Interviewer: The site on this target, a CdiI immunity protein domain-containing protein from Enterobacterales, crowds lysines, acidic residues and a histidine onto a helix beside a polar loop. A binder has to repay those groups for the water they lose.

The target sequence is: MKRNVFILESLLKVFDANYVVDSDVSLLSGLDVNNKHDLKKACELLLKDEYFSFSDKERNDFISTIDYFLEDKGCEFEDLLGNLSLVFDDDILNNRGFIFNIRDIISSY

The starting antibody Fv is: VH: QVQLVQSGAEVKKPGASVKVSCKASGYTFTSYSINWVRQAPGQGLEWMGEIYVALGLTYYDEKFQGRVTMTRDTSISTAYMELSRLRSDDTAVYYCARMLNGKENGFDYWGQGTTVTVSS VL: DIQMTQSPSFLSASVGDRVTITCRASQSVYIWLAWYQQKPEKAPKRLIYKASNLESGVPSRFSGSGSGTEFTLTISSLQPEDFATYYCQQRYTEYGTFGQGTKLEIK

Co-folded model of the target and the binder:
Amino acid sequence: MKRNVFILESLLKVFDANYVVDSDVSLLSGLDVNNKHDLKKACELLLKDEYFSFSDKERNDFISTIDYFLEDKGCEFEDLLGNLSLVFDDDILNNRGFIFNIRDIISSY
Amino acid sequence: QVQLVQSGAEVKKPGASVKVSCKASGYTFTSYSINWVRQAPGQGLEWMGEIYVALGLTYYDEKFQGRVTMTRDTSISTAYMELSRLRSDDTAVYYCARMLNGKENGFDYWGQGTTVTVSS
Amino acid sequence: DIQMTQSPSFLSASVGDRVTITCRASQSVYIWLAWYQQKPEKAPKRLIYKASNLESGVPSRFSGSGSGTEFTLTISSLQPEDFATYYCQQRYTEYGTFGQGTKLEIK
């Protein structure tokens, strides 16, 4: 099976300006995406419920796809993140760190 | 004039519960979390947990999981920490402290502390 | 969870001395470290946030440095009011872990 990093757009769309509603953006105000605790709060607010709307297979595909691309130390997820207009106040300073934190957070659900 | 004012000192017996209040003023209560920190006599600071005021989400240190409950009432800008099944080593000063969501780490304003004494 | 270890636990110094306190994390907390000062019978006061940012109203003789797993608090010229207990705290994760504290006493 060919791994496609772009399936992660469906996972992350809750943070995309083209998807998120203004009231949800205000809930993220002041959260620094580069802080894992703040990112965990953002995920509880916008991602957790959407994550459980996916099937078991889809959730497993997200995690396995993240793990697959994280094993490639040259993968910086630039094309993936470039396709999204993320609504966080702060720029992501470490793309791999952001993706790893998302993976760790959703695996704890 | 940010202010966190805590309820008064408590004396409890082992096995009882205590509920400490923390009333916030001078800022938008829902924009910050409230954290609870305790300090036993002569000891260091021990983080107990946090409530994210806007949605009531809580995070507890593992050693208090199952004994602590953190709540808030946004209508009166007040947070609460309840610790159950008290024992003598729960004797401490209990502080509430606020944390800004996302901008700065750590606790910029603290309550005055609430002394809880657990003695048989 | 992340363990925070301070050194030294006790420090005896004279007014005018340069003092350095170290905080080590068991895993990287990047820049998400704060320093606090606590005087007897008082609530702690934040001195430094995000490893190196001086809190408004804190004297410039206080400074913080470090990232990742090793951090320092420096007092460049100790004053009488600086004798207190100092704590570091990480807030990279959902656990607000404190170091065990460093008591700074007059020599």
């Amino acid at each position: 099976m060919k791994r496609n990093v772009f399936i992660l757009e469906s996972l992350l769309k809750v943070f995309d300006a083209n998807y998120v509603v203004d009231s949800d953006v205000s809930l993220l105000s002041g959260l620094d995406v580069n802080n894992k605790h703040d990112l965990k709060k953002a995920c509880e607010l916008l991602l957790k419920d959407e994550y459980f709307s996916f099937s078991d297979k889809e959730r497993n595909d997200f995690i396995s796809t993240i793990d697959y691309f994280l094993e490639d130390k040259g993968c910086e997820f630039e094309d993936l993140l470039g396709n999204l207009s993320l609504v966080f106040d702060d720029d992501i300073l470490n793309n791999r760190g952001f993706i790893f934190n998302i993976r760790d957070i959703i695996s704890s659900y | 004039q940010v202010q966190l004012v805590q309820s008064g000192a408590e004396v409890k017996k082992p096995g009882a519960s205590v509920k400490v209040s923390c009333k916030a003023s001078g800022y938008t209560f829902t924009s910050y979390s409230i954290n609870w920190v305790r300090q036993a006599p002569g000891q260091g600071l021990e983080w107990m947990g946090e409530i994210y005021v806007a949605l009531g989400l809580t995070y507890y240190d593992e050693k208090f999981q199952g004994r602590v409950t953190m709540t808030r009432d946004t209508s009166i800008s007040t947070a609460y920490m309840e610790l159950s099944r008290l024992r003598s080593d729960d004797t401490a000063v209990y502080y509430c402290a606020r944390m800004l969501n996302g901008k700065e780490n750590g606790f910029d304003y603290w309550g005055q502390g609430t002394t809880v004494t657990v003695s048989s | 969870d992340i363990q925070m270890t301070q050194s030294p636990s006790f420090l005896s110094a004279s007014v005018g001395d340069r003092v350095t306190i170290t905080c080590r994390a068991s895993q990287s907390v990047y820049i998400w470290l704060a320093w606090y000062q606590q005087k007897p019978e008082k609530a702690p006061k934040r001195l430094i946030y995000k490893a190196s940012n001086l809190e408004s109203g804190v004297p410039s003789r206080f400074s913080g440095s470090g990232s990742g797993t090793e951090f320092t608090l420096t007092i460049s010229s100790l004053q009488p009011e600086d004798f207190a207990t100092y704590y570091c705290q990480q807030r990279y994760t959902e656990y607000g872990t404190f170091g065990q504290g460093t008591k700074l006493e007059i020599k």

How should I read what follows?

Designer: None of these binders has been made or tested; structures and binding effects alike are predictions. H: and L: mark the antibody's heavy and light chains, and target residues have no prefix. Numbering is sequential along each chain and follows no antibody scheme.

Interviewer: Does the mutant with H:K103E and L:Y95H outperform the starting design?

Designer: No, it is predicted to underperform badly. H:K103 in CDR-H3 only grazes G30 and D89, and L:Y95 in CDR-L3 has no lasting contact, yet the mutant has no reliable binding position. A glutamate near D89 may be repelled, but such light contacts hardly explain the loss. Neither edit stays.

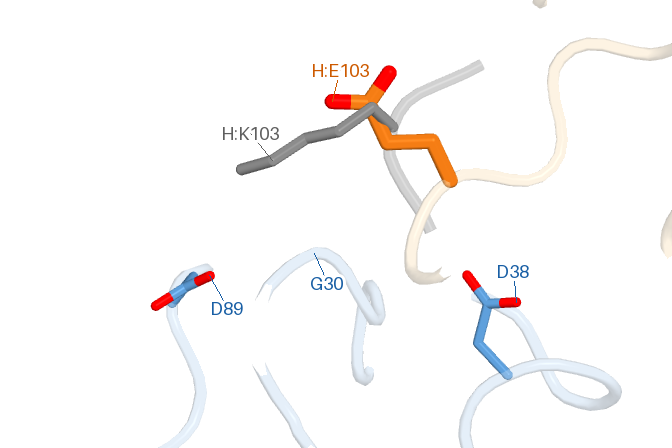
H:K103E overlaid on the earlier pose near G30, D38 and D89, with the old side chain gray, the new one orange and target residues blue. These views use one predicted model apiece and draw its polar contacts as dashes; the text goes by what most predictions agree on, which may be fewer bonds.

Interviewer: What is the expected outcome of H:L57N with H:Y59W?

Designer: Probably much weaker binding, so both are dropped. In CDR-H2, H:L57 rests against E44, while H:Y59 skims H37, K40, K41 and E44. The mutant cannot be placed with confidence. Asparagine may give up the leucine's packing, or tryptophan may crowd the helix.

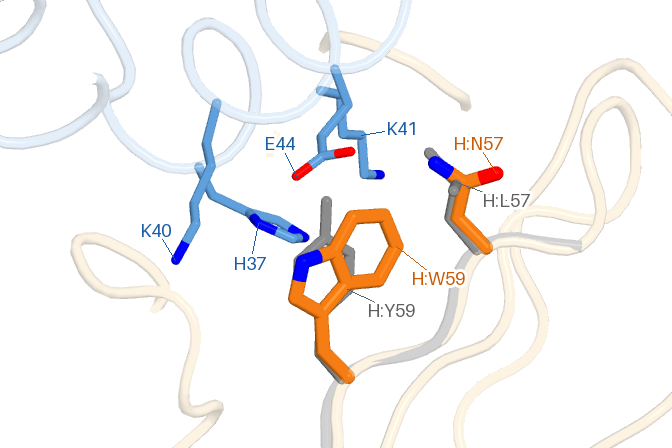
H:Y59W and H:L57N overlaid on the earlier pose beside H37, K40, K41 and E44.

Interviewer: Would H:E50M with H:Y52F hurt how the binder sticks?

Designer: Yes, it's predicted to hurt severely, and the starting design stands. H:E50 in CDR-H2 hydrogen-bonds to H37 and forms a salt bridge with K41, while H:Y52 brushes L27 and K41. No convincing complex emerges. Methionine cannot replace the carboxylate's interactions, which seems the likelier cause, though the tyrosine hydroxyl disappears too.

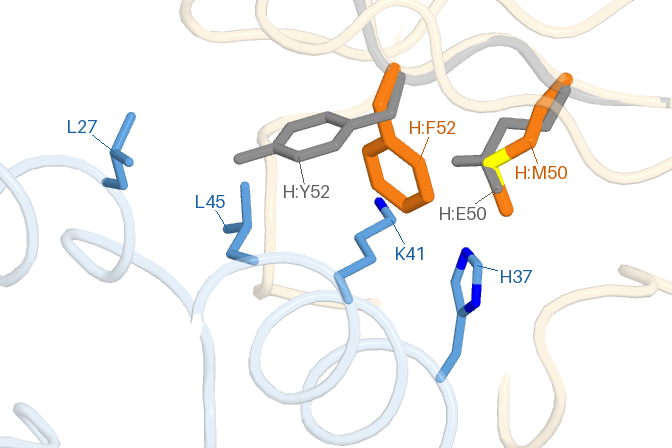
H:Y52F and H:E50M superimposed on the earlier pose near L27, H37, K41 and L45.

Interviewer: Do H:N101T and L:W32Q make it bind better?

Designer: No, modelled binding is far worse, with no settled position, so neither is kept. H:N101 in CDR-H3 leans on L31, and L:W32 in CDR-L1 lies across D32, N34 and N35. Glutamine probably cannot cover that loop as a broad ring does, although the threonine may share the blame.

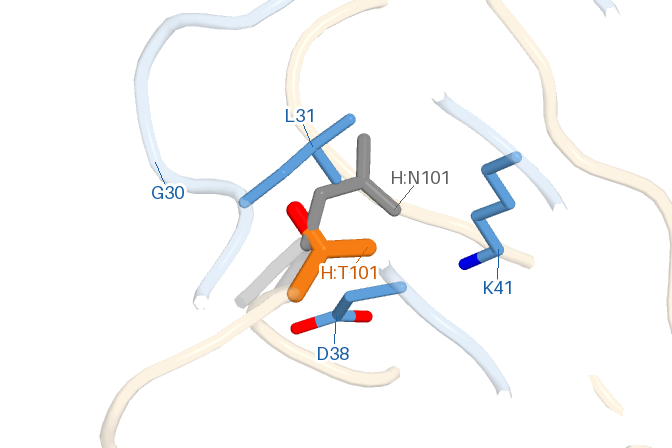
H:N101T overlaid on the earlier pose near G30, L31, D38 and K41.

Interviewer: Is H:N101S alone a gain or a loss, in your view?

Designer: A predicted gain, and it becomes the best design so far. The asparagine's packing against L31 gives way to light contact with G30, L31, D38 and K41. A small hydroxyl side chain may fit more easily beside the charged pair, but these contacts don't establish why it helps.

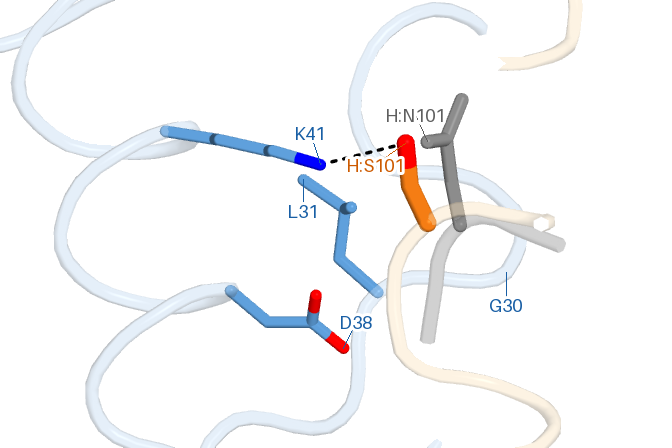
H:N101S with G30, L31, D38 and K41.

Interviewer: Does adding H:L100V and H:F107L weaken binding?

Designer: No, it strengthens predicted binding, and both edits carry forward. Neither CDR-H3 position holds a contact with the target before or after. Elsewhere, H:S33 gains a hydrogen bond to K41 as H:Y52 stops packing against it. The smaller side chains may act indirectly, by changing how the loop sits.

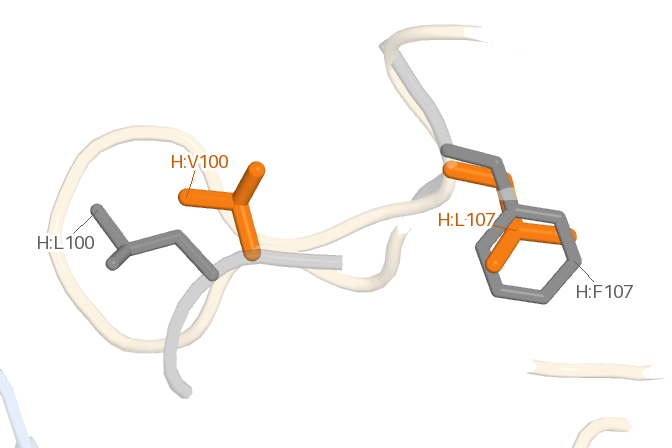
H:L100V and H:F107L, with no target residue close enough to be drawn.

Interviewer: Does a mutant with H:E50H, H:L57K, H:S101Q and H:G102N outperform the best design so far?

Designer: No, it is expected to fall far short, and all four are discarded. By now H:S101 hydrogen-bonds to D38 and K41, and the H:G102 backbone bonds to D38 and the G30 backbone. Larger residues may not fit there. The edits also remove the acid facing K41 and the leucine against E44. With no dependable structure, the causes cannot be separated.

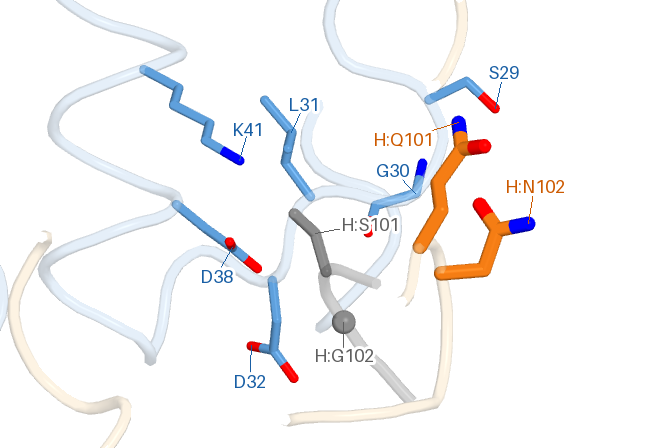
H:G102N and H:S101Q overlaid on the earlier pose near G30, L31, D38 and K41.

Interviewer: What outcome is expected from L:R91V with L:G96L?

Designer: Probably greatly diminished binding, so the best design so far is unchanged. In CDR-L3, L:R91 hydrogen-bonds to H37 and, through its backbone, to N35, while L:G96 makes no consistent contact. The mutant's placement is uncertain. Valine's side chain cannot hydrogen-bond, so H37 may be left short of a partner.

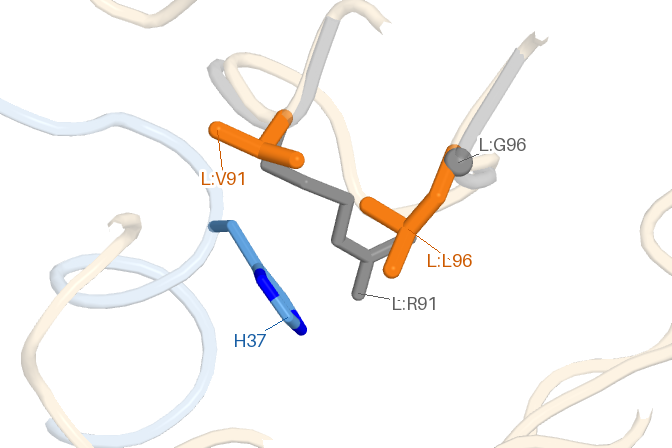
L:R91V and L:G96L superimposed on the earlier pose beside H37.

Interviewer: Would that same pair, L:R91V and L:G96L, hurt when combined with H:G56D and H:N105K?

Designer: No, the combination is predicted to help, and all four are kept. H:N105 in CDR-H3 only grazes N35 and D38. The lysine lies against N35, H37 and D38, hydrogen-bonding to the first two and forming a salt bridge with the aspartate. L:V91 keeps the backbone bond to N35, and L:L96 settles against H37. H:Y52 now bonds to H37 and packs against it and K41, while H:S33 and H:S101 lose their bonds to K41.

The heavy-chain edits thus turn a harmful pair into part of an improvement. Since position H:56 in CDR-H2 has no steady contact either way, I infer that the lysine takes over the lost arginine's role, supplying positive charge and a partner for H37 from another loop.

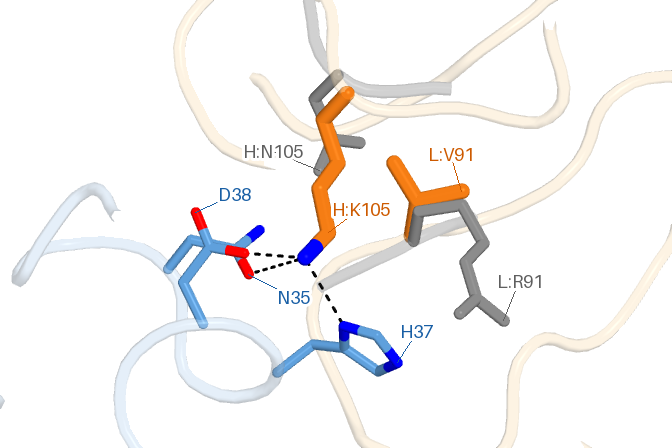
H:N105K and L:R91V with N35, H37 and D38.

Interviewer: Do H:Y52N and H:G102H improve binding?

Designer: No, computed binding drops sharply, and neither is retained. H:N52 merely brushes K41, losing the tyrosine's packing and its bond to H37. H:H102 keeps the backbone bond to G30 and adds contact there, but loses the bond to D38, and the binder shifts. Glycine's small size may be what lets this loop reach both residues.

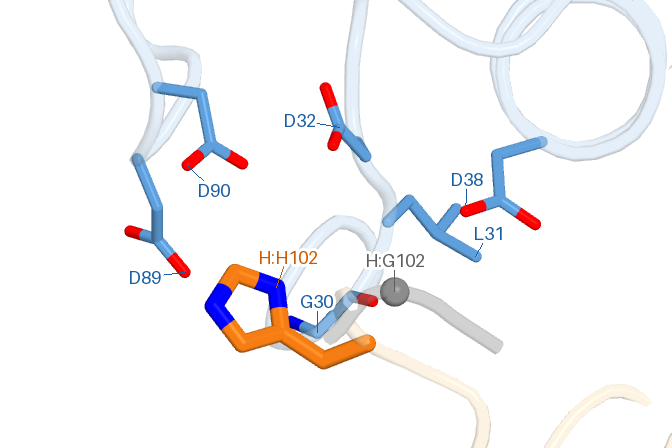
H:G102H with G30, L31, D32, D38, D89 and D90.

Interviewer: Is the mutant with H:Y52F, H:K105N, L:T93S and L:L96G a gain or a loss?

Designer: Seemingly a large loss in the predictions, with no trustworthy bound arrangement, so it is set aside. It strips away the tyrosine hydroxyl, lysine and leucine that surround H37, along with the salt bridge to D38. That probably matters more than the edit at L:T93, which only skims K36 and H37.

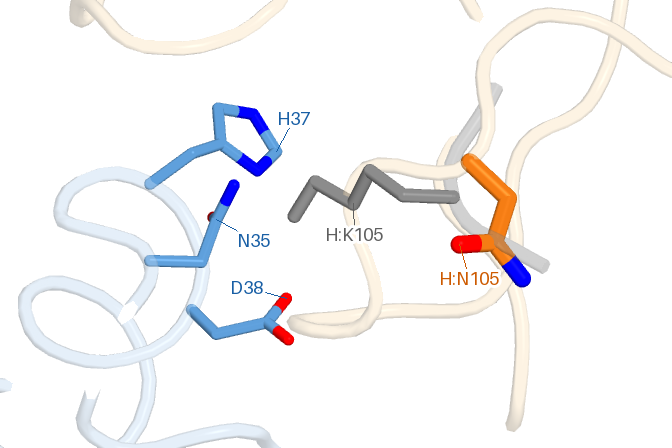
H:K105N overlaid on the earlier pose near N35, H37 and D38.

Interviewer: Do H:A54P and L:T93E weaken binding?

Designer: No, they are predicted to strengthen it, and both join the best design so far. Where threonine only skims K36, L:E93 in CDR-L3 lies along it and forms a salt bridge. Position H:54 in CDR-H2 has no stable contact as alanine or proline. Nearby, H:E50 regains a salt bridge with K41 and H:L55 reaches L27, while H:Y52 lets go of H37. The new charge pair is the most direct explanation, but proline may also help by stiffening its loop.

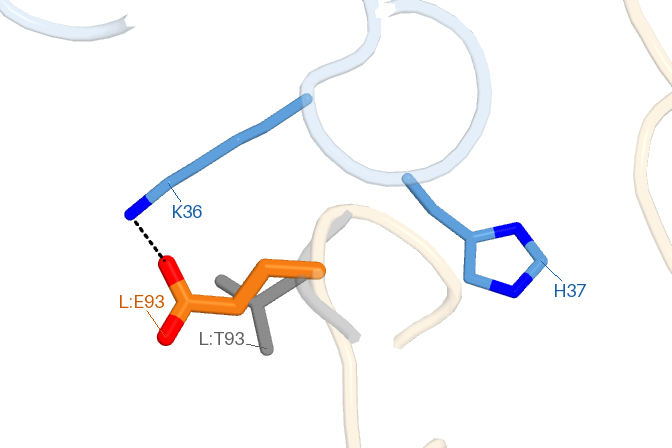
L:T93E with K36 and H37.

Interviewer: Does the mutant with H:Y52E, H:S101Y, L:Y92T and L:E93W outperform that design?

Designer: No, it is predicted to do far worse, with no clear docking position, and nothing carries forward. The edits remove the ring against K41, the serine bonded to D38 and the acid paired with K36. They also replace L:Y92, which packs against N35 and K36, bonds backbone to backbone with K36 and H37, and hydrogen-bonds to the target's N101. Any of these could matter.

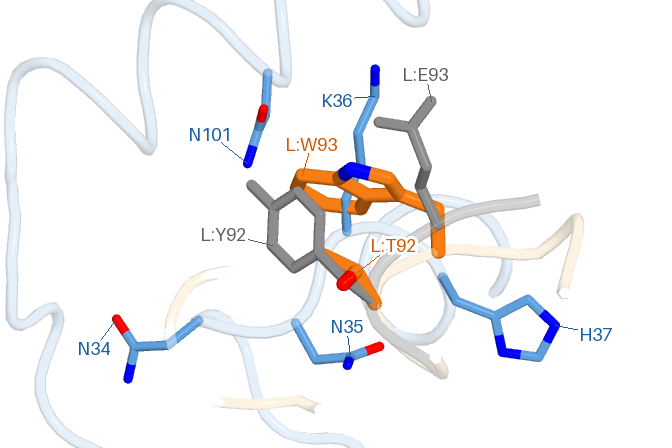
L:Y92T and L:E93W overlaid on the earlier pose near the target's N34, N35, K36, H37 and N101.

Interviewer: What should we expect from H:L57Y with L:W32R?

Designer: Probably much poorer binding, so both are left out. H:L57 sits against E44, and L:W32 covers D32, N34 and N35 while bonding to the N34 backbone. Arginine might look like a partner for D32, but no credible complex is modelled. The tryptophan's flat shape may count for more than charge, or tyrosine may fit poorly beside E44.

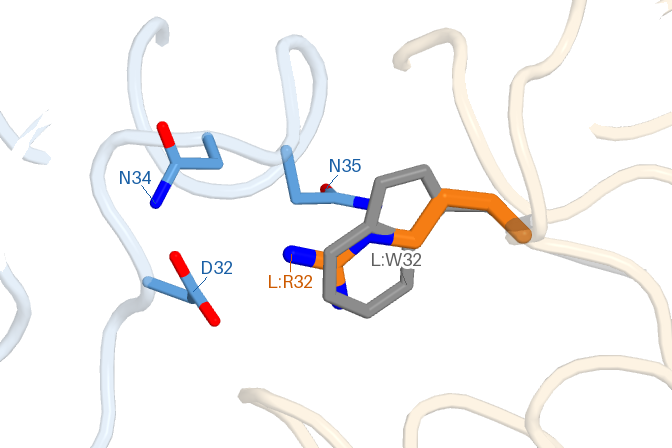
L:W32R superimposed on the earlier pose beside D32, N34 and N35.

Interviewer: Would H:S101N with H:K105R hurt?

Designer: Yes, it's predicted to hurt a great deal, and neither stays. H:N101 trades the serine's bond to D38 for packing against L31 and a bond to K41. H:R105 keeps the packing and the D38 salt bridge, but loses the hydrogen bonds to N35 and H37 and brings its positive charge close to K41. L:E93 loses K36 and L:L96 loses H37, although H:S33 bonds to K41 and both H:Y59 and L:E94 meet H37. Arginine seems to suit this space less well than lysine, but the mutant also undoes the helpful serine edit.

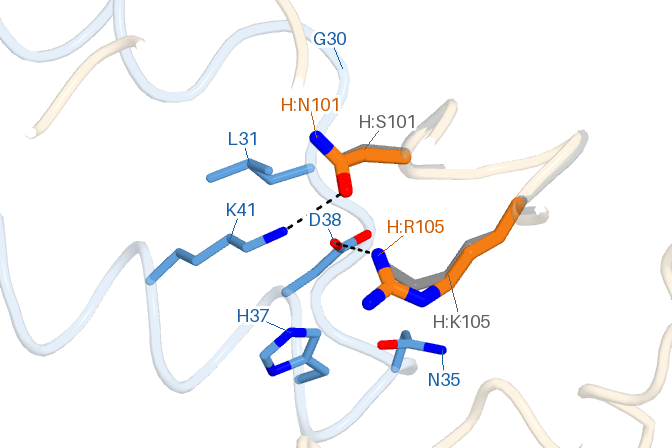
H:K105R and H:S101N with G30, L31, N35, H37, D38 and K41.

Interviewer: Which design is best overall?

Designer: The one carrying H:A54P, H:G56D, H:L100V, H:N101S, H:N105K, H:F107L, L:R91V, L:T93E and L:G96L. It is predicted to bind far better than the start, and its interface is modelled with confidence.

Its sequence is: VH: QVQLVQSGAEVKKPGASVKVSCKASGYTFTSYSINWVRQAPGQGLEWMGEIYVPLDLTYYDEKFQGRVTMTRDTSISTAYMELSRLRSDDTAVYYCARMVSGKEKGLDYWGQGTTVTVSS VL: DIQMTQSPSFLSASVGDRVTITCRASQSVYIWLAWYQQKPEKAPKRLIYKASNLESGVPSRFSGSGSGTEFTLTISSLQPEDFATYYCQQVYEEYLTFGQGTKLEIK

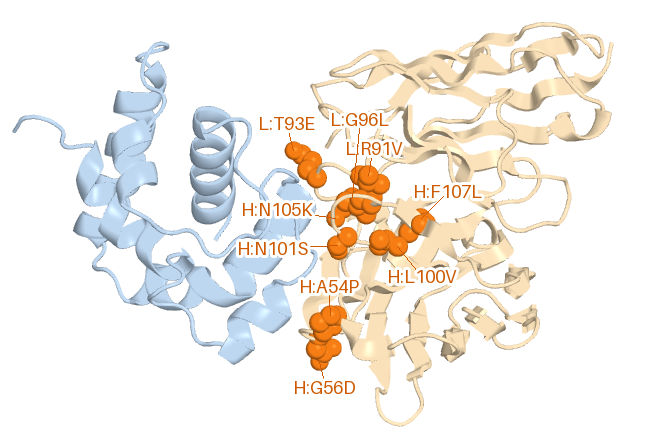
The whole final complex, with the target pale blue, the binder pale orange and side chains that differ from the start as orange spheres.

Interviewer: What does this target want from a binder?

Designer: The predictions favor matched charges along the helix: glutamates at H:50, L:93 and L:94 for K41, K36 and K40, and lysine at H:105 for D38. H37 takes hydrogen bonds from H:E50 and H:K105, with L:L96 against it. Small residues, H:S101 and H:G102, suit the approach to D38 and G30. The aromatic L:W32 and L:Y92 cover the stretch from D32 to K36, H:Y52 and H:Y59 lie against K41 and K40, and leucines at H:55 and H:57 meet L27, L45 and E44.

They disfavor bulk at H:101 and H:102, losing those rings or acids, positive charge near K41, and removing L:R91 without another polar partner for H37. Most of these warnings come from combined edits, so they are less certain for any one position.